Minibinder variants against a clostridial molybdopterin oxidoreductase subunit

A lone tryptophan marked the binding site, on a helix next to strands bearing threonine, leucine and valine. The target was the 4Fe-4S cluster-binding subunit of a molybdopterin oxidoreductase from Clostridia, or possibly one domain of it, and the binder was a 94-residue minibinder. All structures and changes in binding described here were computed, not measured.

Target sequence: MIKEIICDKCNKKCILGIDKYDDSIEVSGNLCNIGEEYANFKINNNKDIFTTLVRIKGANSNVISVKSTKPLDKKLWVECSKALSRLYVGAPMRQGDIVCKNILNTGVDIVSTKTMVRINK

Starting binder: SLQEILLNVFAEVFNEYPDEYFEPLLALYALIHTYVSDPNMVKTVKDLKRLIKAKAKYAKREYKDEDPELYKIMIKTLKRLYKKMKKYIEENNQ

The predicted pose of the binder on its target:
Amino acid sequence: MIKEIICDKCNKKCILGIDKYDDSIEVSGNLCNIGEEYANFKINNNKDIFTTLVRIKGANSNVISVKSTKPLDKKLWVECSKALSRLYVGAPMRQGDIVCKNILNTGVDIVSTKTMVRINK
Amino acid sequence: SLQEILLNVFAEVFNEYPDEYFEPLLALYALIHTYVSDPNMVKTVKDLKRLIKAKAKYAKREYKDEDPELYKIMIKTLKRLYKKMKKYIEENNQ
Repeated sequence: MIKEIICDKCNKKCILGIDKYDDSIEVSGNLCNIGEEYANFKINNNKDIFTTLVRIKGANSNVISVKSTKPLDKKLWVECSKALSRLYVGAPMRQGDIVCKNILNTGVDIVSTKTMVRINK
Repeated sequence: SLQEILLNVFAEVFNEYPDEYFEPLLALYALIHTYVSDPNMVKTVKDLKRLIKAKAKYAKREYKDEDPELYKIMIKTLKRLYKKMKKYIEENNQ
């Protein structure tokens, strides 16, 4: 956890204290609205690009790597993985092809990160 | 990166083993992925050992009795992951 940060959004350079927490934080320091918003944003912004594997048929590999088009809240990553684990896609696939639209109603799509050609028997 | 290593190791495993294990192995992948995506959670080899041991305990609790073959695959996967991630951490923390 970040316990002390320096806000340099203004020339006062407030030292912000962040108390330990579970679901909440307590920000202390001088009354600097920008600093408080910055600390809250950094603590609560738990999103990142999600990557995983999806099963593919007709390629020289059993799986293809995929990623979210925008950051997804990490709290959703296990559920997203479960949802994607039930999919099969078919070769050919090109990098950027949509694998799943609007995953879990997040407004975020899942796309292929690889190009895979279709193989003949 | 640790995330790329994770993805590549699991891709290898999915090409080595039956499709029937895809869902439980991908669940293991997702549990590890949330930790290695945070640069503060796995910075040192000690952090990595703690993560790998925790996931080995998860595999034992969930599968050792119910599906010993899957358990063995999970443990083998975790060992491969540890070896590759340890090397990466040592090369990037010098």

The binder's first helix laid Leu7, Ala11 and Phe14 against target Leu53, while Asn15 hydrogen-bonded to the target's Ser61–Asn62 loop. In the binder's connecting loop, Asp19 formed a salt bridge with target Arg55. The second helix ran from Phe22, near target Val63 and Ser85, to His33, Thr34 and Ser37, which gathered around the target's tryptophan, Trp77. Each trial mutated the binder and was compared with the baseline, the best design up to that point.

Trial 1, p.Leu26Tyr in the second helix, left predicted affinity about the same. Tyrosine kept leucine's contact with target Ser85, reached Leu53 and Ser81, and hydrogen-bonded to Thr52 and the Leu53 backbone. However, binder Phe22 lost some packing and binder Glu23 lost its salt bridge to target Arg86, which may have cancelled the gains. Leucine stayed.

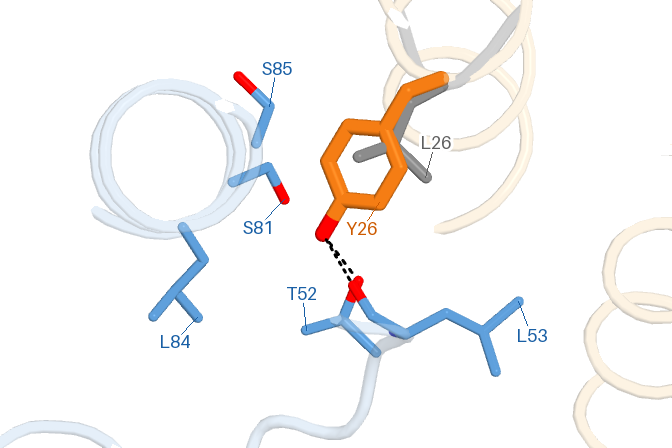
The p.Leu26Tyr mutation, with the old side chain gray, the new one orange, and target residues including Thr52, Leu53 and Ser85 blue. Here and below, any dashes link polar atoms that lie close in one sampled model; the discussion ignores those that don't recur across predictions.

In trial 2, p.Leu7Asn in the first helix was predicted to weaken binding. Leucine had rested on target Thr52 and Leu53, whereas asparagine only grazed that strand, and binder Ala11 also lost its hold on target Leu53. A polar amide was probably a poor cover for this nonpolar patch, and the mutation was dropped.

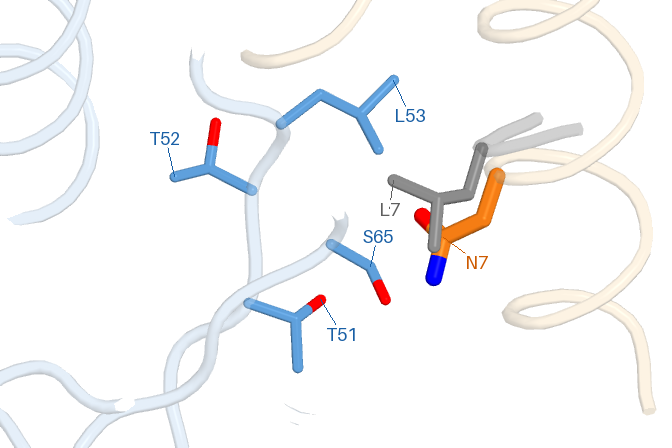
The p.Leu7Asn mutation beside target Thr51, Thr52 and Leu53.

Trial 3 made p.Thr34Ile in the second helix, and predicted affinity was higher. Both side chains lay against target Trp77, but a fully nonpolar one plausibly suited the indole ring better than one bearing a hydroxyl. Binder Asn15 and His33 also gained hydrogen bonds to target Asn62 and Thr51, respectively. This design became the baseline.

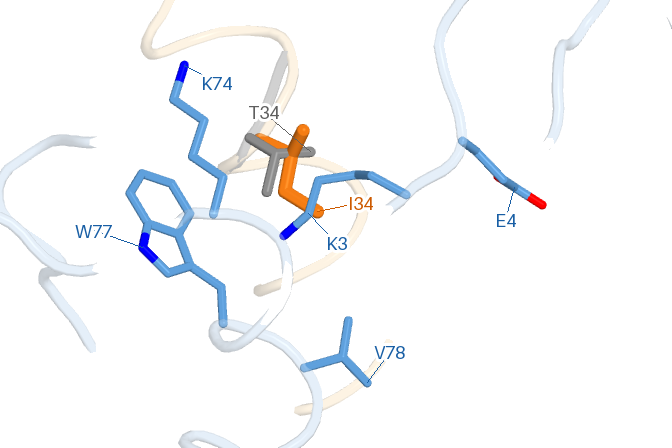
The p.Thr34Ile mutation with target Lys74, Trp77 and Val78.

With p.Leu31Met in the same helix, trial 4 was predicted to bind about as well as the baseline. Leucine had touched target Val78, and the more flexible methionine scarcely did, suggesting that this contact mattered little. The baseline stood.

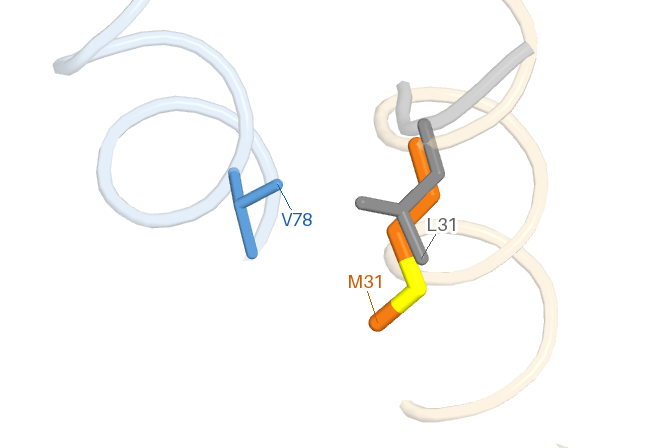
The p.Leu31Met mutation near target Val78.

Trial 5, p.Asn15His in the first helix, made no clear difference to predicted binding. Histidine kept a hydrogen bond to target Ser61 and lay against the loop, but gave up asparagine's bonds to target Asn62 as the binder shifted. Ring packing may have made up the loss. Asparagine was retained.

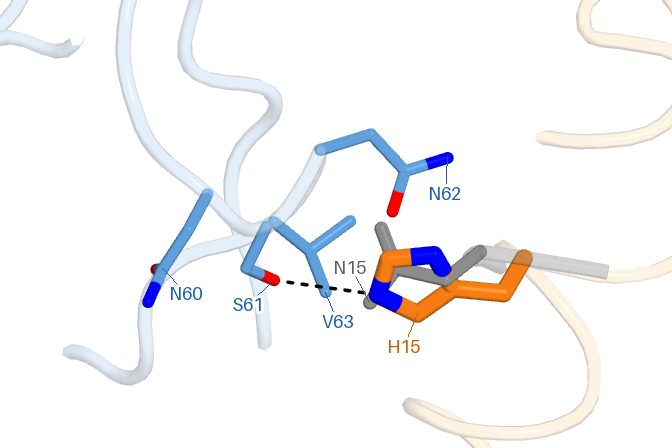
The p.Asn15His mutation beside target Ser61 and Asn62.

Predicted affinity also held level for p.Asn15Gln in trial 6. The longer amide still hydrogen-bonded to the side chains of target Ser61 and Asn62 but missed the Asn62 backbone, apparently at little cost. It was not adopted.

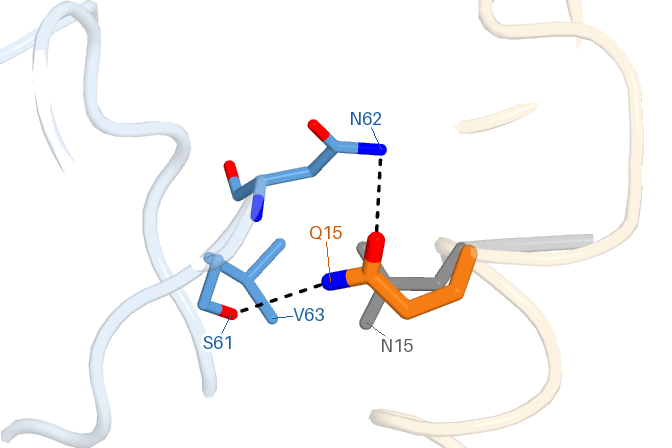
The p.Asn15Gln mutation with target Ser61, Asn62 and Val63.

Trial 7 introduced p.Asn15Ile, with essentially unchanged predicted affinity. Isoleucine's side chain could form none of asparagine's hydrogen bonds and only brushed target Asn62. Those bonds probably offered little net benefit, as is common where water competes for the same groups. The baseline kept Asn15.

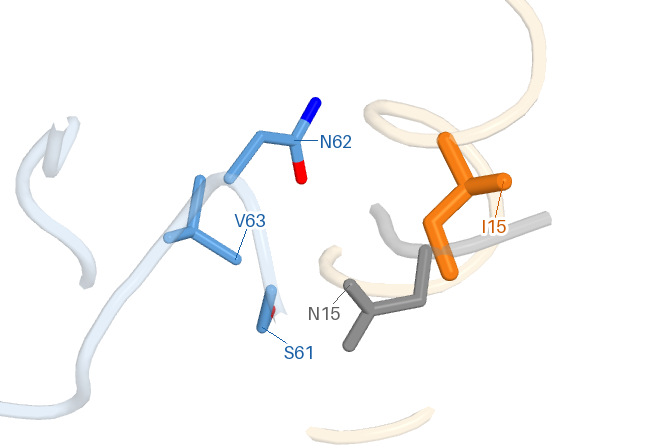
The p.Asn15Ile mutation with target Ser61, Asn62 and Val63.

The p.Ile34Tyr variant of trial 8 was predicted to bind worse. Tyrosine left target Trp77 for target Lys3 and Lys74, and its backbone hydrogen-bonded to Lys74. The large ring seemingly could not fit where isoleucine had, and the lysines appeared to be poor substitutes for the indole. Ile34 remained.

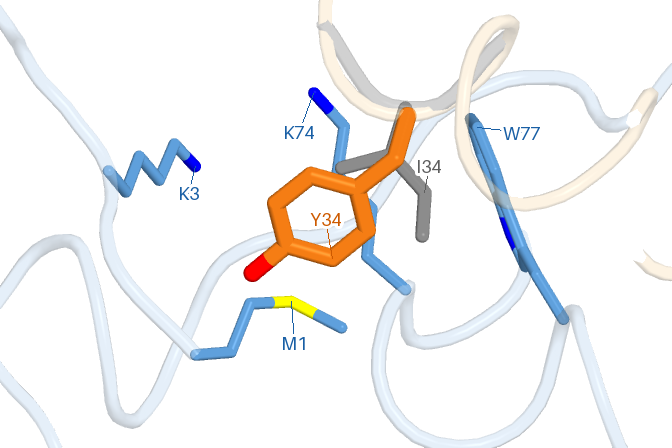
The p.Ile34Tyr mutation among target Lys3, Lys74 and Trp77.

In trial 9, p.Tyr29His in the second helix was predicted to strengthen binding. Tyrosine had hydrogen-bonded to the side chain and backbone of target Thr51 and leaned on Thr51 and Thr52, while histidine kept only the Thr52 contact. The contacts did not explain the gain, though a smaller ring may have been easier to accommodate. His29 joined Ile34 in the baseline.

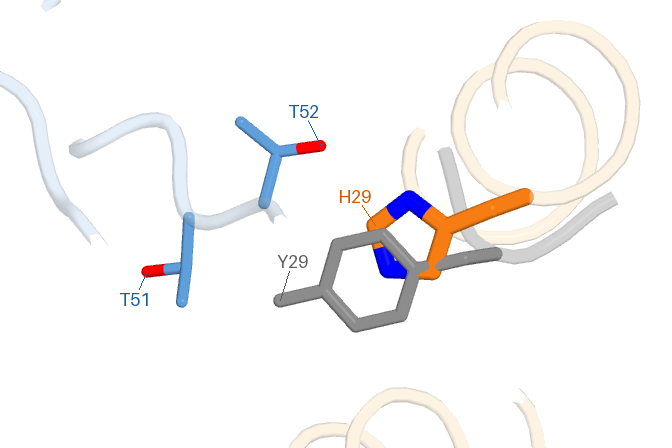
The p.Tyr29His mutation beside target Thr51 and Thr52.

Trial 10 paired p.Leu31Lys in the second helix with p.Asn40Val in the following loop, and predicted affinity hardly moved. Lysine largely withdrew from target Val78, while valine and binder Met41 settled against target Lys3, which asparagine had only skimmed. Binder Tyr35 also gained a hydrogen bond to the backbone of target Lys20. The wider footprint brought no net predicted benefit, and neither mutation was kept.

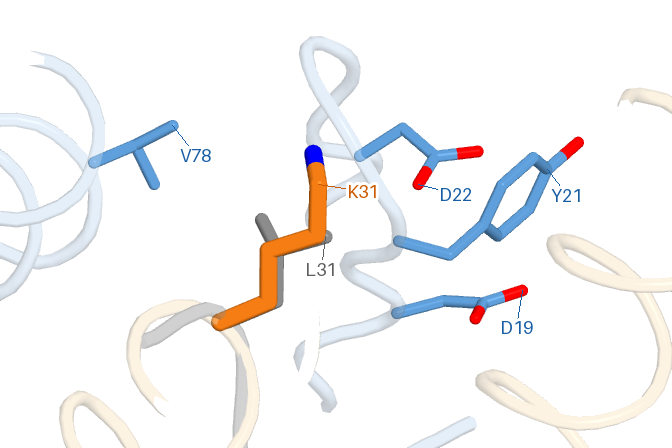
The p.Leu31Lys mutation with target Asp19, Tyr21, Asp22 and Val78.

Trial 11 combined p.Ala27Ile and p.His33Asn, both in the second helix, and the design was predicted to bind better. Alanine had hardly reached target Ser81, whereas isoleucine packed against target Lys82. Asparagine preserved histidine's hydrogen bond to the target Thr51 backbone and its contact with Trp77, but shed the packing on Phe50 and Thr51. Added nonpolar contact, a more compact polar group or the accompanying shift of the binder could each have helped, so neither mutation could be credited alone. Both were carried forward.

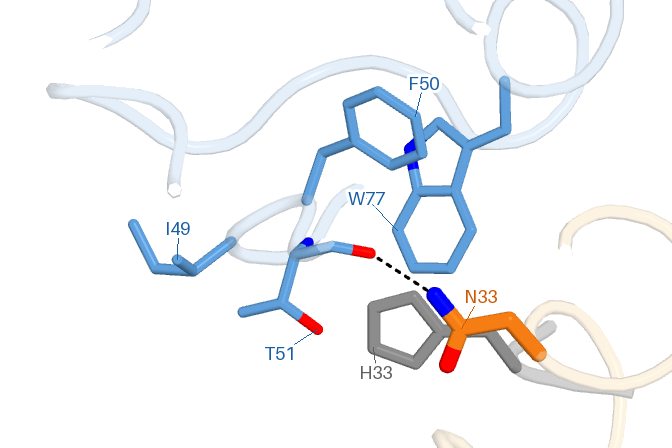
The p.His33Asn mutation with target Phe50, Thr51 and Trp77.

In trial 12, p.Gln3Trp and p.Ala11Met in the first helix together left predicted binding much as it was. Tryptophan rested on target Thr51, which glutamine had scarcely met, and methionine extended alanine's contact with target Leu53 to Val63. There seemed to be room for bulk here but no reward for it, and the pair was set aside.

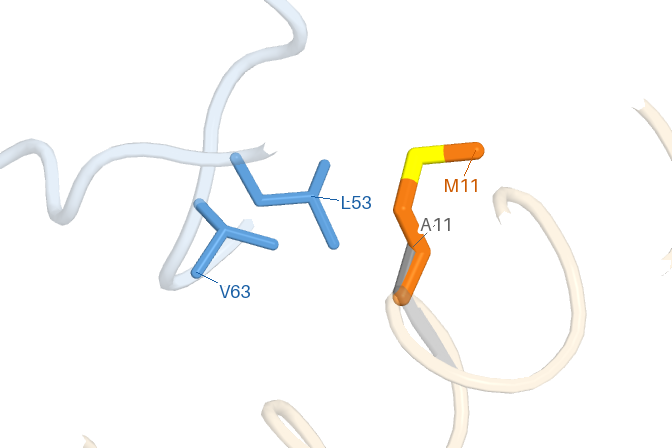
The p.Ala11Met mutation beside target Leu53 and Val63.

Trial 13 joined p.Asn15His to p.Phe22Tyr, with no appreciable change in predicted affinity. Histidine lost the hydrogen bonds to the target loop as the binder moved. Tyrosine bonded to the backbone of target Leu53 and Arg55 but lost phenylalanine's packing on Val54 and Val63, perhaps an even trade of nonpolar for polar contact. Neither entered the baseline.

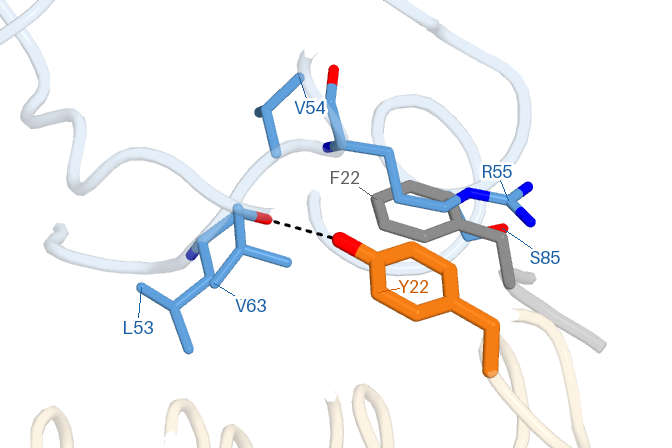
The p.Phe22Tyr mutation among target Leu53, Val54, Arg55, Val63 and Ser85.

The p.Asn15Tyr variant in trial 14 was predicted to bind on a par with the baseline. Tyrosine made only glancing contact with target Asn62, the binder shifted, and its Ala11 parted from target Leu53. Asparagine's hydrogen bonds again looked dispensable, but the mutation was not kept.

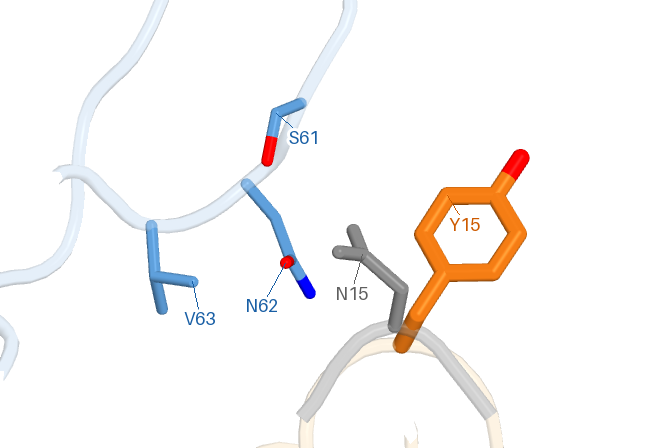
The p.Asn15Tyr mutation near target Ser61, Asn62 and Val63.

Trial 15, p.Gln3Arg, was neutral for predicted binding. Where glutamine had made almost no contact, arginine formed a salt bridge with target Asp48 and hydrogen bonds to Thr51 and the Ile49 backbone. The cost of ordering and desolvating a long charged side chain may have absorbed the benefit. Glutamine stayed.

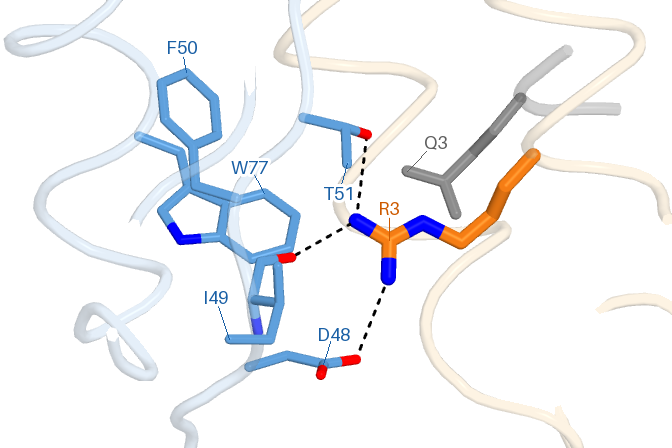
The p.Gln3Arg mutation with target Asp48, Ile49 and Thr51.

In trial 16, p.Asp65Lys reversed a charge in a binder loop, and predicted affinity was similar. Neither residue made lasting contact with the target, which probably explained the indifference, although the binder shifted and its Tyr35 met target Tyr21. The baseline was unchanged.

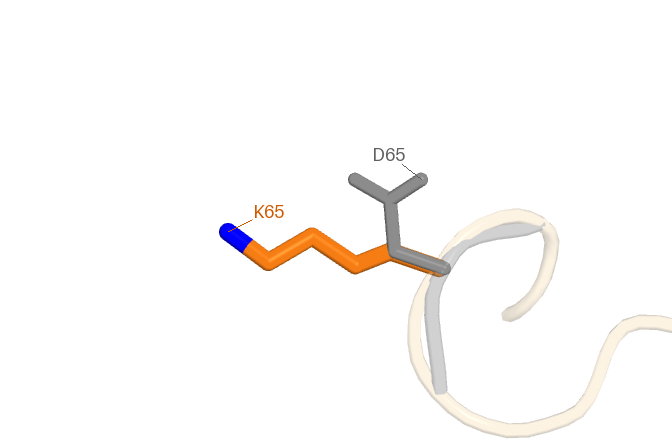
The p.Asp65Lys mutation, with no target residue near enough to be drawn.

Trial 17 applied p.Asn15Gln to the current baseline, again without a clear effect on predicted binding. This time glutamine hydrogen-bonded to both the backbone and side chain of target Asn62, and touched Ser61 without bonding to it. The amides appeared interchangeable, and asparagine was retained.

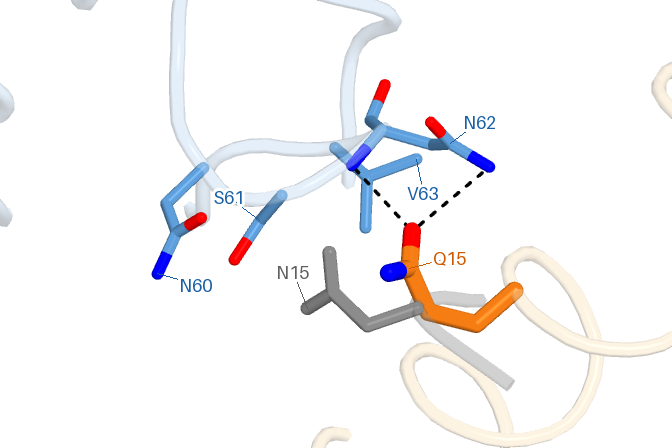
The p.Asn15Gln mutation beside target Asn60, Ser61 and Asn62.

Trial 18 made p.Leu7Met and p.Leu26Ile, and the predicted affinity roughly matched the baseline's. Methionine kept the contacts with target Thr52 and Leu53 and added Thr51 and Ser65. Isoleucine exchanged target Ser85 for Leu53, while binder Phe22 lost target Val63. These conservative swaps seemed only to redistribute the packing, and neither was adopted.

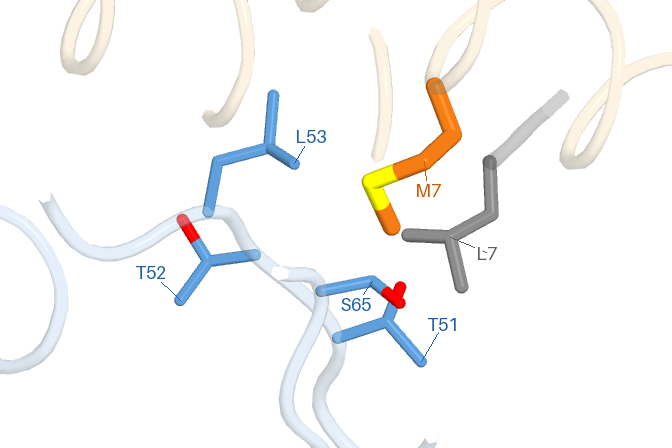
The p.Leu7Met mutation with target Thr51, Thr52, Leu53 and Ser65.

The best design overall came from trial 11 and carried p.Ala27Ile, p.Tyr29His, p.His33Asn and p.Thr34Ile. It was predicted to bind far better than the starting binder, and its interface was modelled with confidence.

Final binder: SLQEILLNVFAEVFNEYPDEYFEPLLILHALINIYVSDPNMVKTVKDLKRLIKAKAKYAKREYKDEDPELYKIMIKTLKRLYKKMKKYIEENNQ

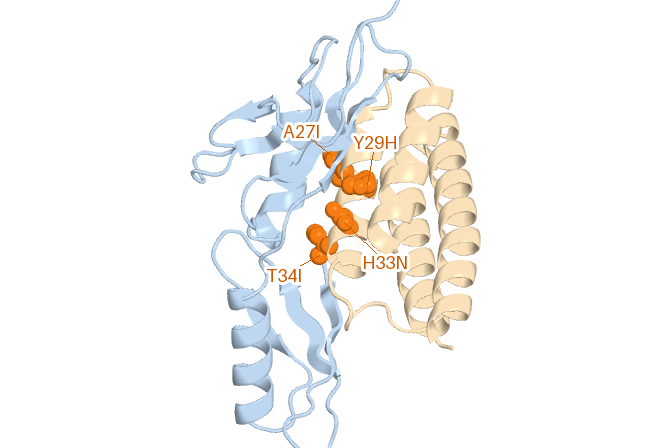
The whole final complex, with the target pale blue, the binder pale orange, and side chains that differ from the start as orange spheres.

The predictions favored medium-sized nonpolar side chains at binder position 34, against target Trp77, and at binder position 7, over target Thr52 and Leu53. Isoleucine outdid both threonine and tyrosine at 34. Asparagine was the residue to avoid at 7, where leucine served and methionine was tolerated as part of a pair. Facing target Thr51 and Thr52, the predictions preferred histidine to tyrosine at binder position 29, and they favored binder Asn33 together with Ile27, which reached target Lys82.

Binder Phe14, Asp19 and Ser37 held their contacts in the final model but were never varied, and Phe22 was changed only in a pair, so their individual worth remained open. Binder position 15 accepted every replacement tried, and mutations involving positions 3, 11, 26, 31, 40 and 65 brought no predicted gain. On the whole, the predictions favored a close fit around the target's tryptophan and the adjacent strand over extra bulk, hydrogen bonds or salt bridges at the edges of the site.